# Side-chain swaps in a nanobody against a DUF2158 protein

The nanobody covered a patch of aromatic side chains on the target's strands, together with neighbouring loops bearing polar and charged groups. The target was a DUF2158 domain-containing protein from Micromonosporaceae, possibly just one domain of it.

Target: MHQQVQLHPGEVLLVGADASVQFEGARALTFRLIRVDTRSTYDGWLWLEGYVLGPTGVALQRRRIFVRREGLRPAL

Starting nanobody: QVQLVESGGGLVQAGGSLRLSCGASGTISSFAEVGWYRQASGKQRELVASIPSFPPPYYADSVKGRFTISRDNAKNTVYLQMNSLKPEDTAVYYCKATRYPGRSSIAYWGQGTQVTVSS

In silico complex, binder last:
Amino acid sequence: MHQQVQLHPGEVLLVGADASVQFEGARALTFRLIRVDTRSTYDGWLWLEGYVLGPTGVALQRRRIFVRREGLRPAL
Amino acid sequence: QVQLVESGGGLVQAGGSLRLSCGASGTISSFAEVGWYRQASGKQRELVASIPSFPPPYYADSVKGRFTISRDNAKNTVYLQMNSLKPEDTAVYYCKATRYPGRSSIAYWGQGTQVTVSS
């Protein structure tokens, strides 16, 4: 099954090393999606805008991140 | 087999500059992401900068504004330009190249090059 993670507003994603080395290890994010940038992307990489979530699910900051789609994981 | 070789390390006075190079025995363009890491004696290896095939690069806060990572696919090389060096930048610097087969990652490491910044 080659099902990719759904990229709908409100989806909660796990962003780790498989999405970019910048998120490896302790830098991994739990990320609630606001929007996917619809401009041109490169070879499966795209800009996402969303909220970084804390351990309790509270939004800590809003970020734009450049990541590999196939490396994203669903939170739930 | 991919082999990565770092070069350009050495001894430099604080405030000076060095340029590190990472060459690959295969094609550097086949790697989706290349990064520079450093490990000071007695510390864990840390990510310093990385660059995917297509910009933008990433920089650790401790080097932002002083270091620049760049990629030259024609020369099959990734560079780390290090300016305004501080004694805290003293470490072995490693190049790491990453491929992303499917949903996962595979990484290859170089042997490292020593950078020593004297005060």

All structures and binding outcomes here were computed, not measured. Numbering is sequential along each chain rather than following an antibody scheme. Every swap was in the nanobody, and each mutant was built from and compared with the current lead, initially the starting design.

## E33M + G102D

E33 in CDR1 lay against target S20, V21 and W45, hydrogen-bonding to S20 and the V21 backbone. The backbone of G102 in CDR3 bonded to target R68. Predicted binding was sharply reduced, with no reliable pose. Methionine cannot reproduce glutamate's hydrogen bonds, a plausible cause, though G102D may have contributed.

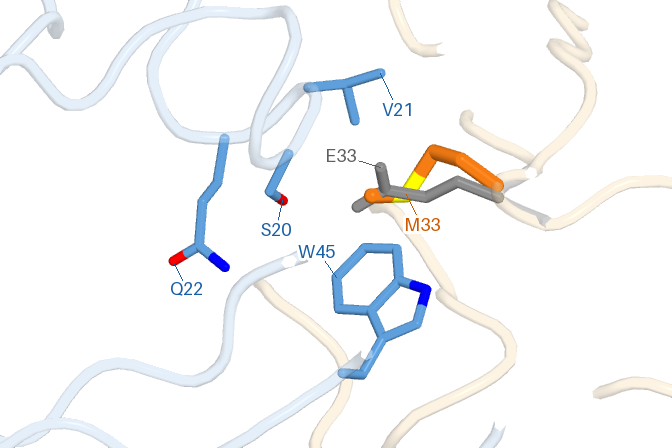
E33M beside target S20, V21 and W45, with the old side chain gray, the new one orange and target residues blue. The close-ups each come from a single predicted structure, whose polar contacts are dashed; the description keeps to bonds found in a majority of the models.

## F54H + P55G + R103S

In CDR2, F54 rested on target Y42 and P55 grazed target F66. In CDR3, R103 touched target E70 and made a backbone hydrogen bond to target R73, whose positive charge sat near its own.

The modelled interface improved, and this mutant became the current lead. H54 kept the ring contact with Y42 and added a hydrogen bond, while G55 still grazed F66. The S103 backbone bonded to target R68 and R73, although nanobody S104 lost its bond to R68. The bond to Y42 and relief of charge repulsion may both have helped.

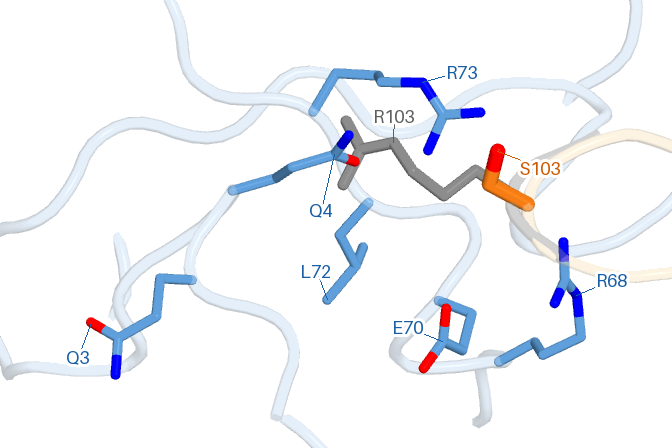
R103S near target R68, E70 and R73.

## P52Y + K96D + Y100T + S105K

P52 in CDR2 sat on target F66. In CDR3, K96 formed a salt bridge with target E24, Y100 touched target D18 and R68 and bonded to the target A17 backbone, and S105 hydrogen-bonded to D18. The mutant came out far behind in the prediction and could not be placed with confidence. K96D may have set one acid against another, while threonine lacked tyrosine's reach.

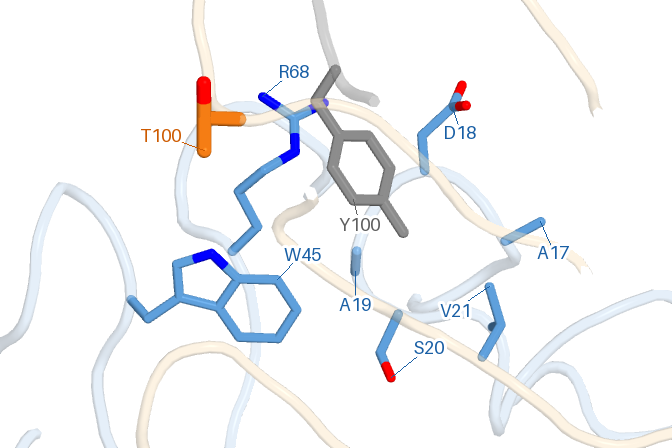
Y100T with target A17, D18 and R68.

## S53T + P56L + S105I

S53 brushed target Y42, P56 nestled against target W47 and F66, and S105 bonded to target D18. Predicted affinity was much lower, and the pose became uncertain. Leucine may have fitted the aromatic pair less well than proline's compact ring, and isoleucine offered D18 no side-chain hydrogen bond.

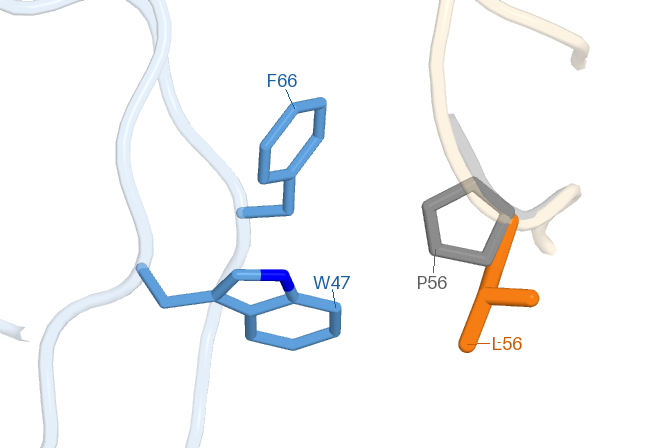
P56L beside target W47 and F66.

## G102S + S105R

G102 bonded to target R68 through its backbone, and S105 to target D18. The modelled interface deteriorated. R105 formed a salt bridge with D18 and nanobody Y100 bonded to the D18 backbone, but S102 made no lasting contact. Nanobody S103 also lost its bonds to target R68 and R73, and T98 its contact with target V21. Losing glycine's flexibility may have shifted CDR3, outweighing the new charge pair.

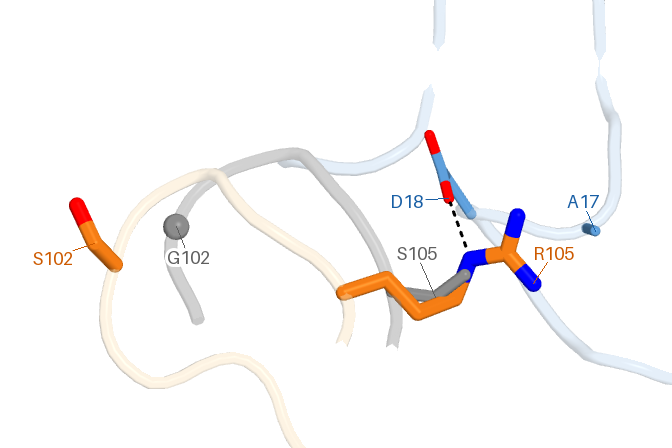
S105R and G102S with target A17 and D18.

## A32G + S53D + S103Y + S105K

A32 in CDR1 lightly touched target W45, and S53 skimmed target Y42. The S103 backbone bonded to target R68 and R73, and S105 bonded to target D18.

Predicted binding was improved, making this the current lead. D53 settled against Y42, Y103 reached target H2, and K105 formed a salt bridge with D18, while G32 had no steady partner. The new contacts apparently outweighed the loss of the bonds at 103, the K96 bridge to target E24, the T98 contact with target V21 and the Y100 bond to target A17. Evidently S105K could be accommodated, despite its earlier showing.

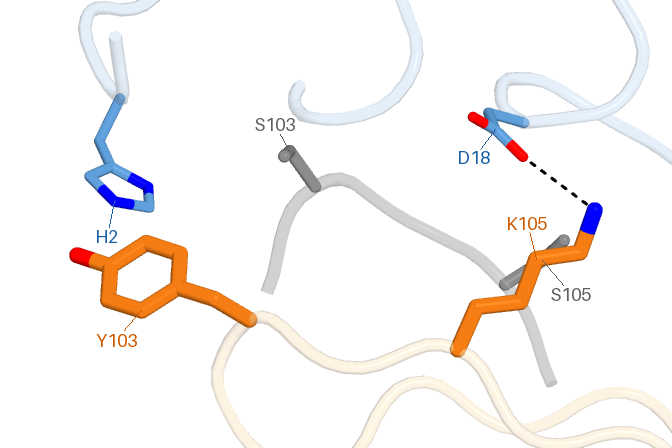
S103Y and S105K with target H2 and D18.

## E33R + Y100F

E33 still hydrogen-bonded to target S20 and V21 beside target W45, and Y100 leaned on target R68. Predicted affinity fell steeply, leaving no trustworthy pose. Arginine, like methionine earlier, probably could not replace glutamate as a hydrogen-bond acceptor, though losing the Y100 hydroxyl may also have mattered.

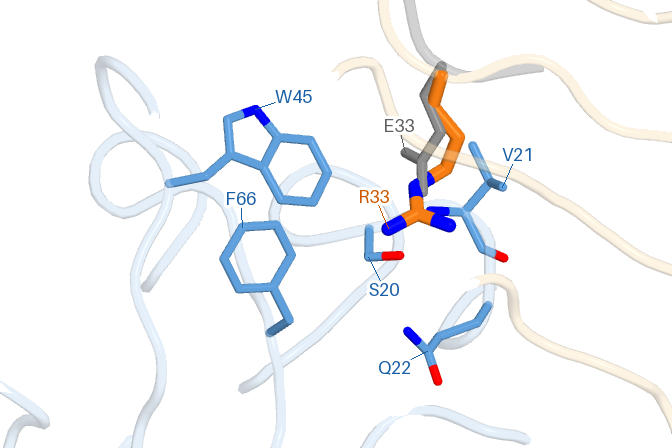
E33R beside target S20, V21 and W45.

## P52M + G55W + Y58L + Y103R

In CDR2, P52 lay on target W45 and F66, G55 grazed F66, and Y58 rested on target Q22. Y103 touched target H2. The modelled interface deteriorated badly, and no dependable arrangement emerged. Larger side chains at 52 and 55 may have crowded the target's aromatic patch, while the other swaps removed contacting rings.

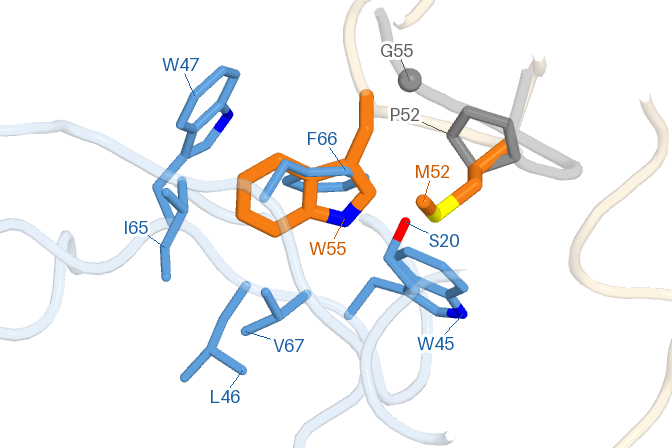
P52M and G55W near target W45, W47 and F66.

## S50D + G55S + Y58F + K105D

S50 in CDR2 skimmed target V21 and Q22, G55 brushed target F66, Y58 lay on Q22, and K105 paired with target D18. This combination finished far behind in the prediction, its placement unresolved. Turning the salt bridge at 105 into an acid facing an acid was one likely cost.

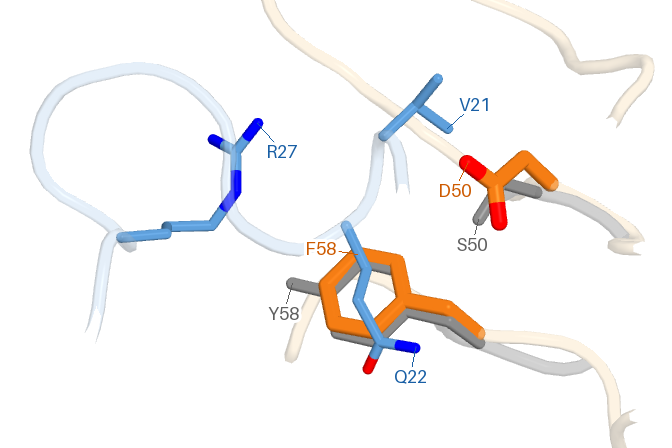
Y58F and S50D with target V21, Q22 and R27.

## G55L + Y58F

G55 made only glancing contact with target F66, and Y58 rested against target Q22. Predicted binding was greatly reduced, without a credible pose. Leucine may have crowded or reshaped CDR2, but this pair alone could not separate that from the loss of tyrosine's hydroxyl.

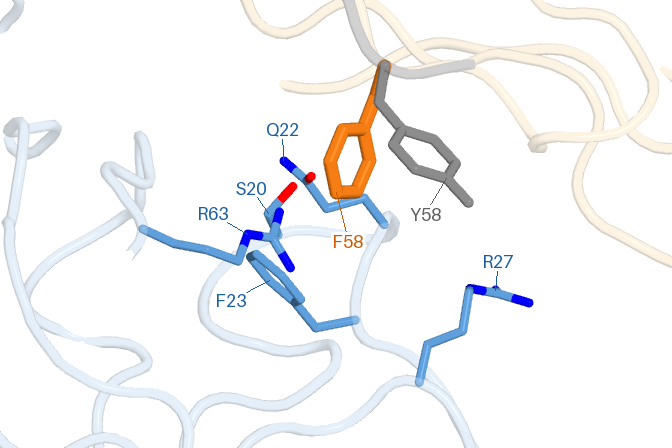
Y58F near target Q22 and R27.

## P52I + H54M + T98R + Y100D

P52 contacted target W45 and F66, and H54 target Y42. In CDR3, T98 grazed target V21 and Y100 lay along target R68. Predicted affinity was far lower, and the docking was unreliable. Removing rings at 52, 54 and 100 probably spoiled the shape match, and any attraction between D100 and R68 did not compensate.

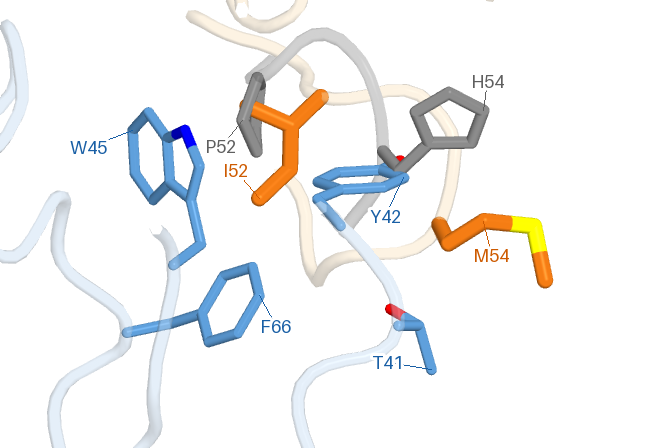
P52I and H54M with target Y42, W45 and F66.

## P52N + G55E

P52 sat against target W45 and F66, with G55 at the edge of F66. The modelled interface deteriorated severely, and the nanobody found no convincing position. Polar side chains may have suited this aromatic surface poorly, and replacing proline and glycine could have altered the loop's shape.

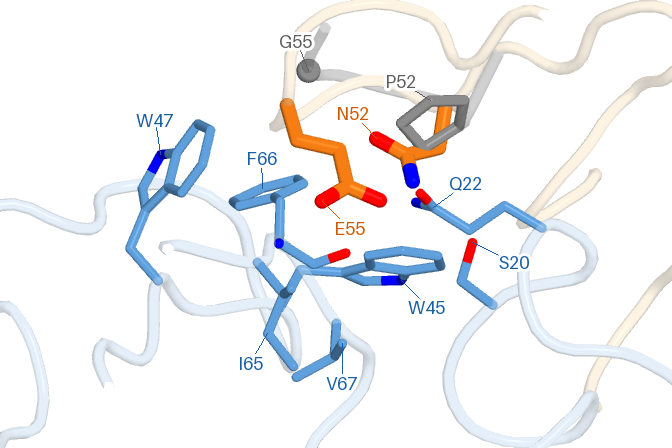
G55E and P52N near target W45, W47 and F66.

## P52N + D53Y + Y58F

P52 touched target W45 and F66, D53 target Y42, and Y58 target Q22. In the prediction this mutant trailed by a wide margin, with an uncertain pose. The shared P52N swap cast further suspicion on losing proline, though bulk at 53 was another possible cause.

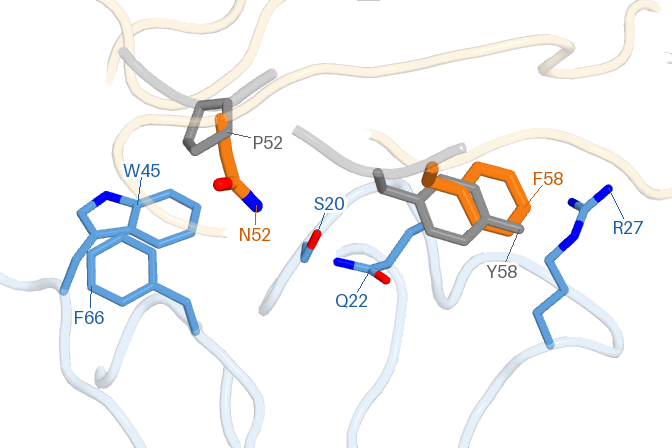
Y58F and P52N with target Q22, W45 and F66.

## Y58F + A107K

Y58 rested on target Q22, while A107 in CDR3 had no consistent target contact. The mutant came out ahead in the prediction and became the current lead.

F58 lay against both Q22 and target R27, and nanobody K96 regained its salt bridge with target E24. K107 made no steady contact, so any benefit from it was presumably indirect. Neither swap could take sole credit, but the result suggested that the earlier Y58F mutants had suffered from their other swaps, notably G55L.

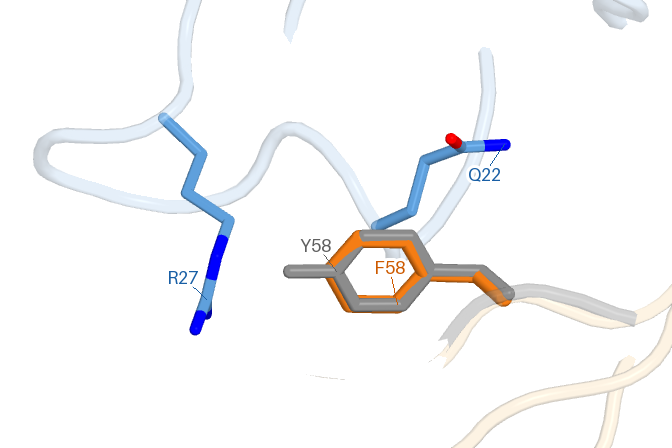
Y58F beside target Q22 and R27.

## S50Q + P52V + D53K + H54V

S50 brushed target V21 and Q22, P52 lay on target W45 and F66, D53 now sat near the like-charged target D43, and H54 touched target Y42. Predicted binding dropped heavily, and no pose was well supported. Lysine might have complemented D43, but the valines probably fitted the aromatics less well than the rings they replaced.

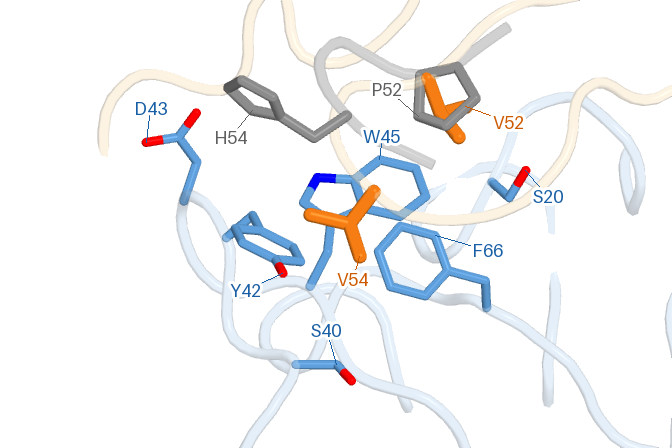
H54V and P52V with target Y42, W45 and F66.

## S50R + G55I + Y100S

S50 lightly contacted target V21 and Q22, G55 skimmed target F66, and Y100 leaned on target R68. Much lower affinity was predicted, with the placement in doubt. The swaps may have overfilled tight spaces at 50 and 55 while leaving a gap beside R68.

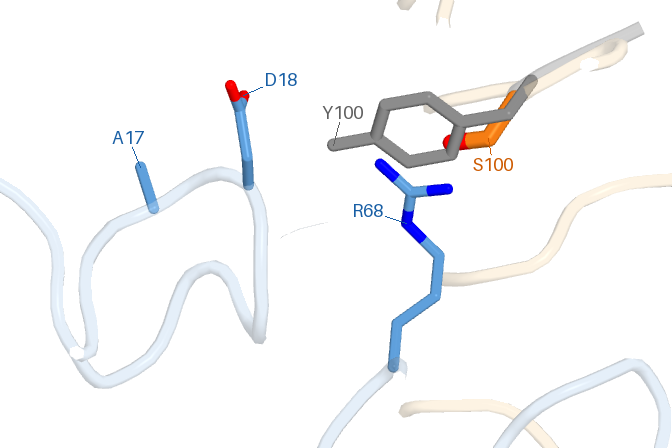
Y100S near target A17, D18 and R68.

## S50I + D53K + H54L + P56F

S50 grazed target V21 and Q22, D53 neighboured target D43, H54 rested on target Y42, and P56 met target W47 and F66. The modelled interface deteriorated drastically and lacked a reliable geometry. Phenylalanine, like leucine before it, may have been too bulky at 56, and any benefit of D53K remained hidden.

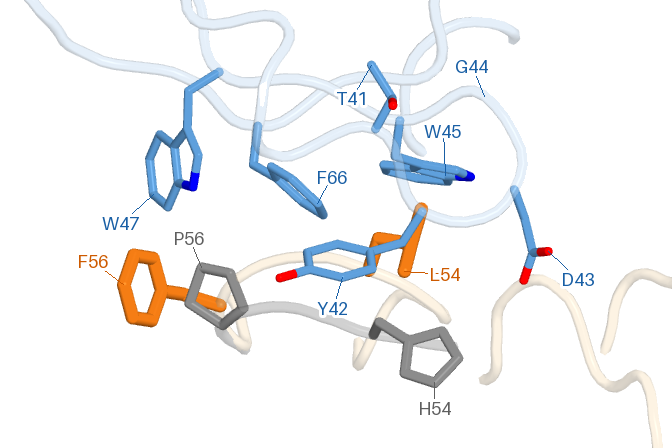
P56F and H54L with target Y42, W47 and F66.

## P52M + H54L + G55R + Y103P

P52 touched target W45 and F66, H54 target Y42, and Y103 target H2, while G55 just reached F66. Predicted binding was strongly reduced, with no settled pose. Disturbing the fit of CDR2 was a likely cause, and proline may also have bent CDR3 away from H2.

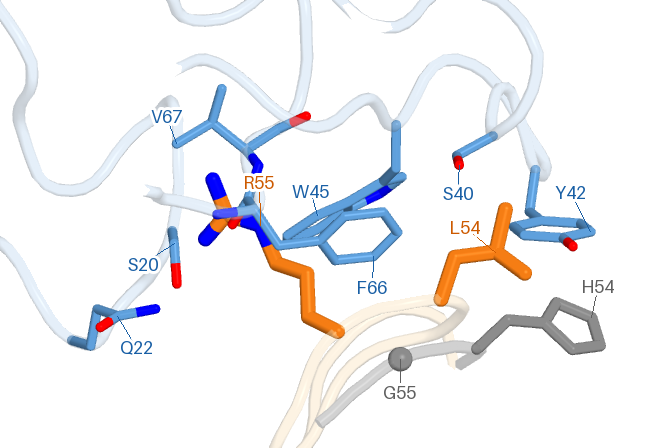
H54L and G55R near target Y42, W45 and F66.

## What this target wants from a binder

The best design carried A32G + S53D + F54H + P55G + Y58F + R103Y + S105K + A107K. It came out far ahead of the start in the prediction, with a confidently modelled interface.

Final nanobody: QVQLVESGGGLVQAGGSLRLSCGASGTISSFGEVGWYRQASGKQRELVASIPDHGPPFYADSVKGRFTISRDNAKNTVYLQMNSLKPEDTAVYYCKATRYPGYSKIKYWGQGTQVTVSS

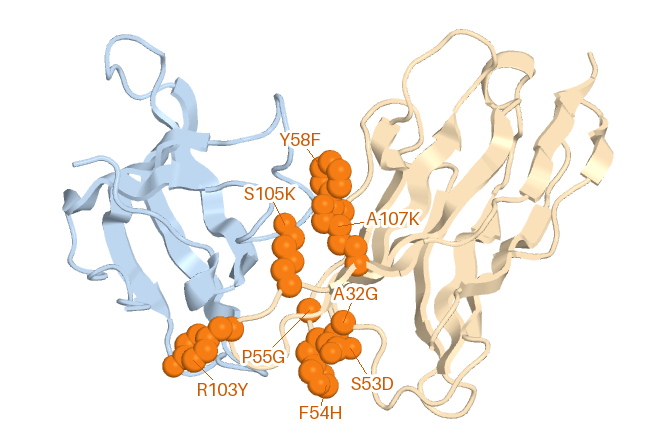
The final complex, with the target pale blue, the nanobody pale orange and side chains differing from the start as orange spheres.

The predictions favored a compact CDR2 against the target's aromatics: P52 on W45 and F66, P56 on W47 and F66, a small residue at 50, and glycine at 55. Around this core they favored rings, with H54 on target Y42, F58 on target Q22 and R27, Y100 on target R68, and Y103 on target H2.

They also favored matched polar partners. E33 hydrogen-bonded to target S20 and the V21 backbone, framework Y37 bonded to target E24, and K96 and K105 paired with target E24 and D18. D53 remained close to target D43, a possible repulsion that no mutant tested alone.

The predictions argued against replacing E33, P52, P56, Y100 or G102, enlarging 50 or 55, putting an aliphatic side chain at 54, and placing acids at 96 or 105. Since every mutant combined swaps, these preferences were inferred from groups of changes, and whether any design really binds remains unknown.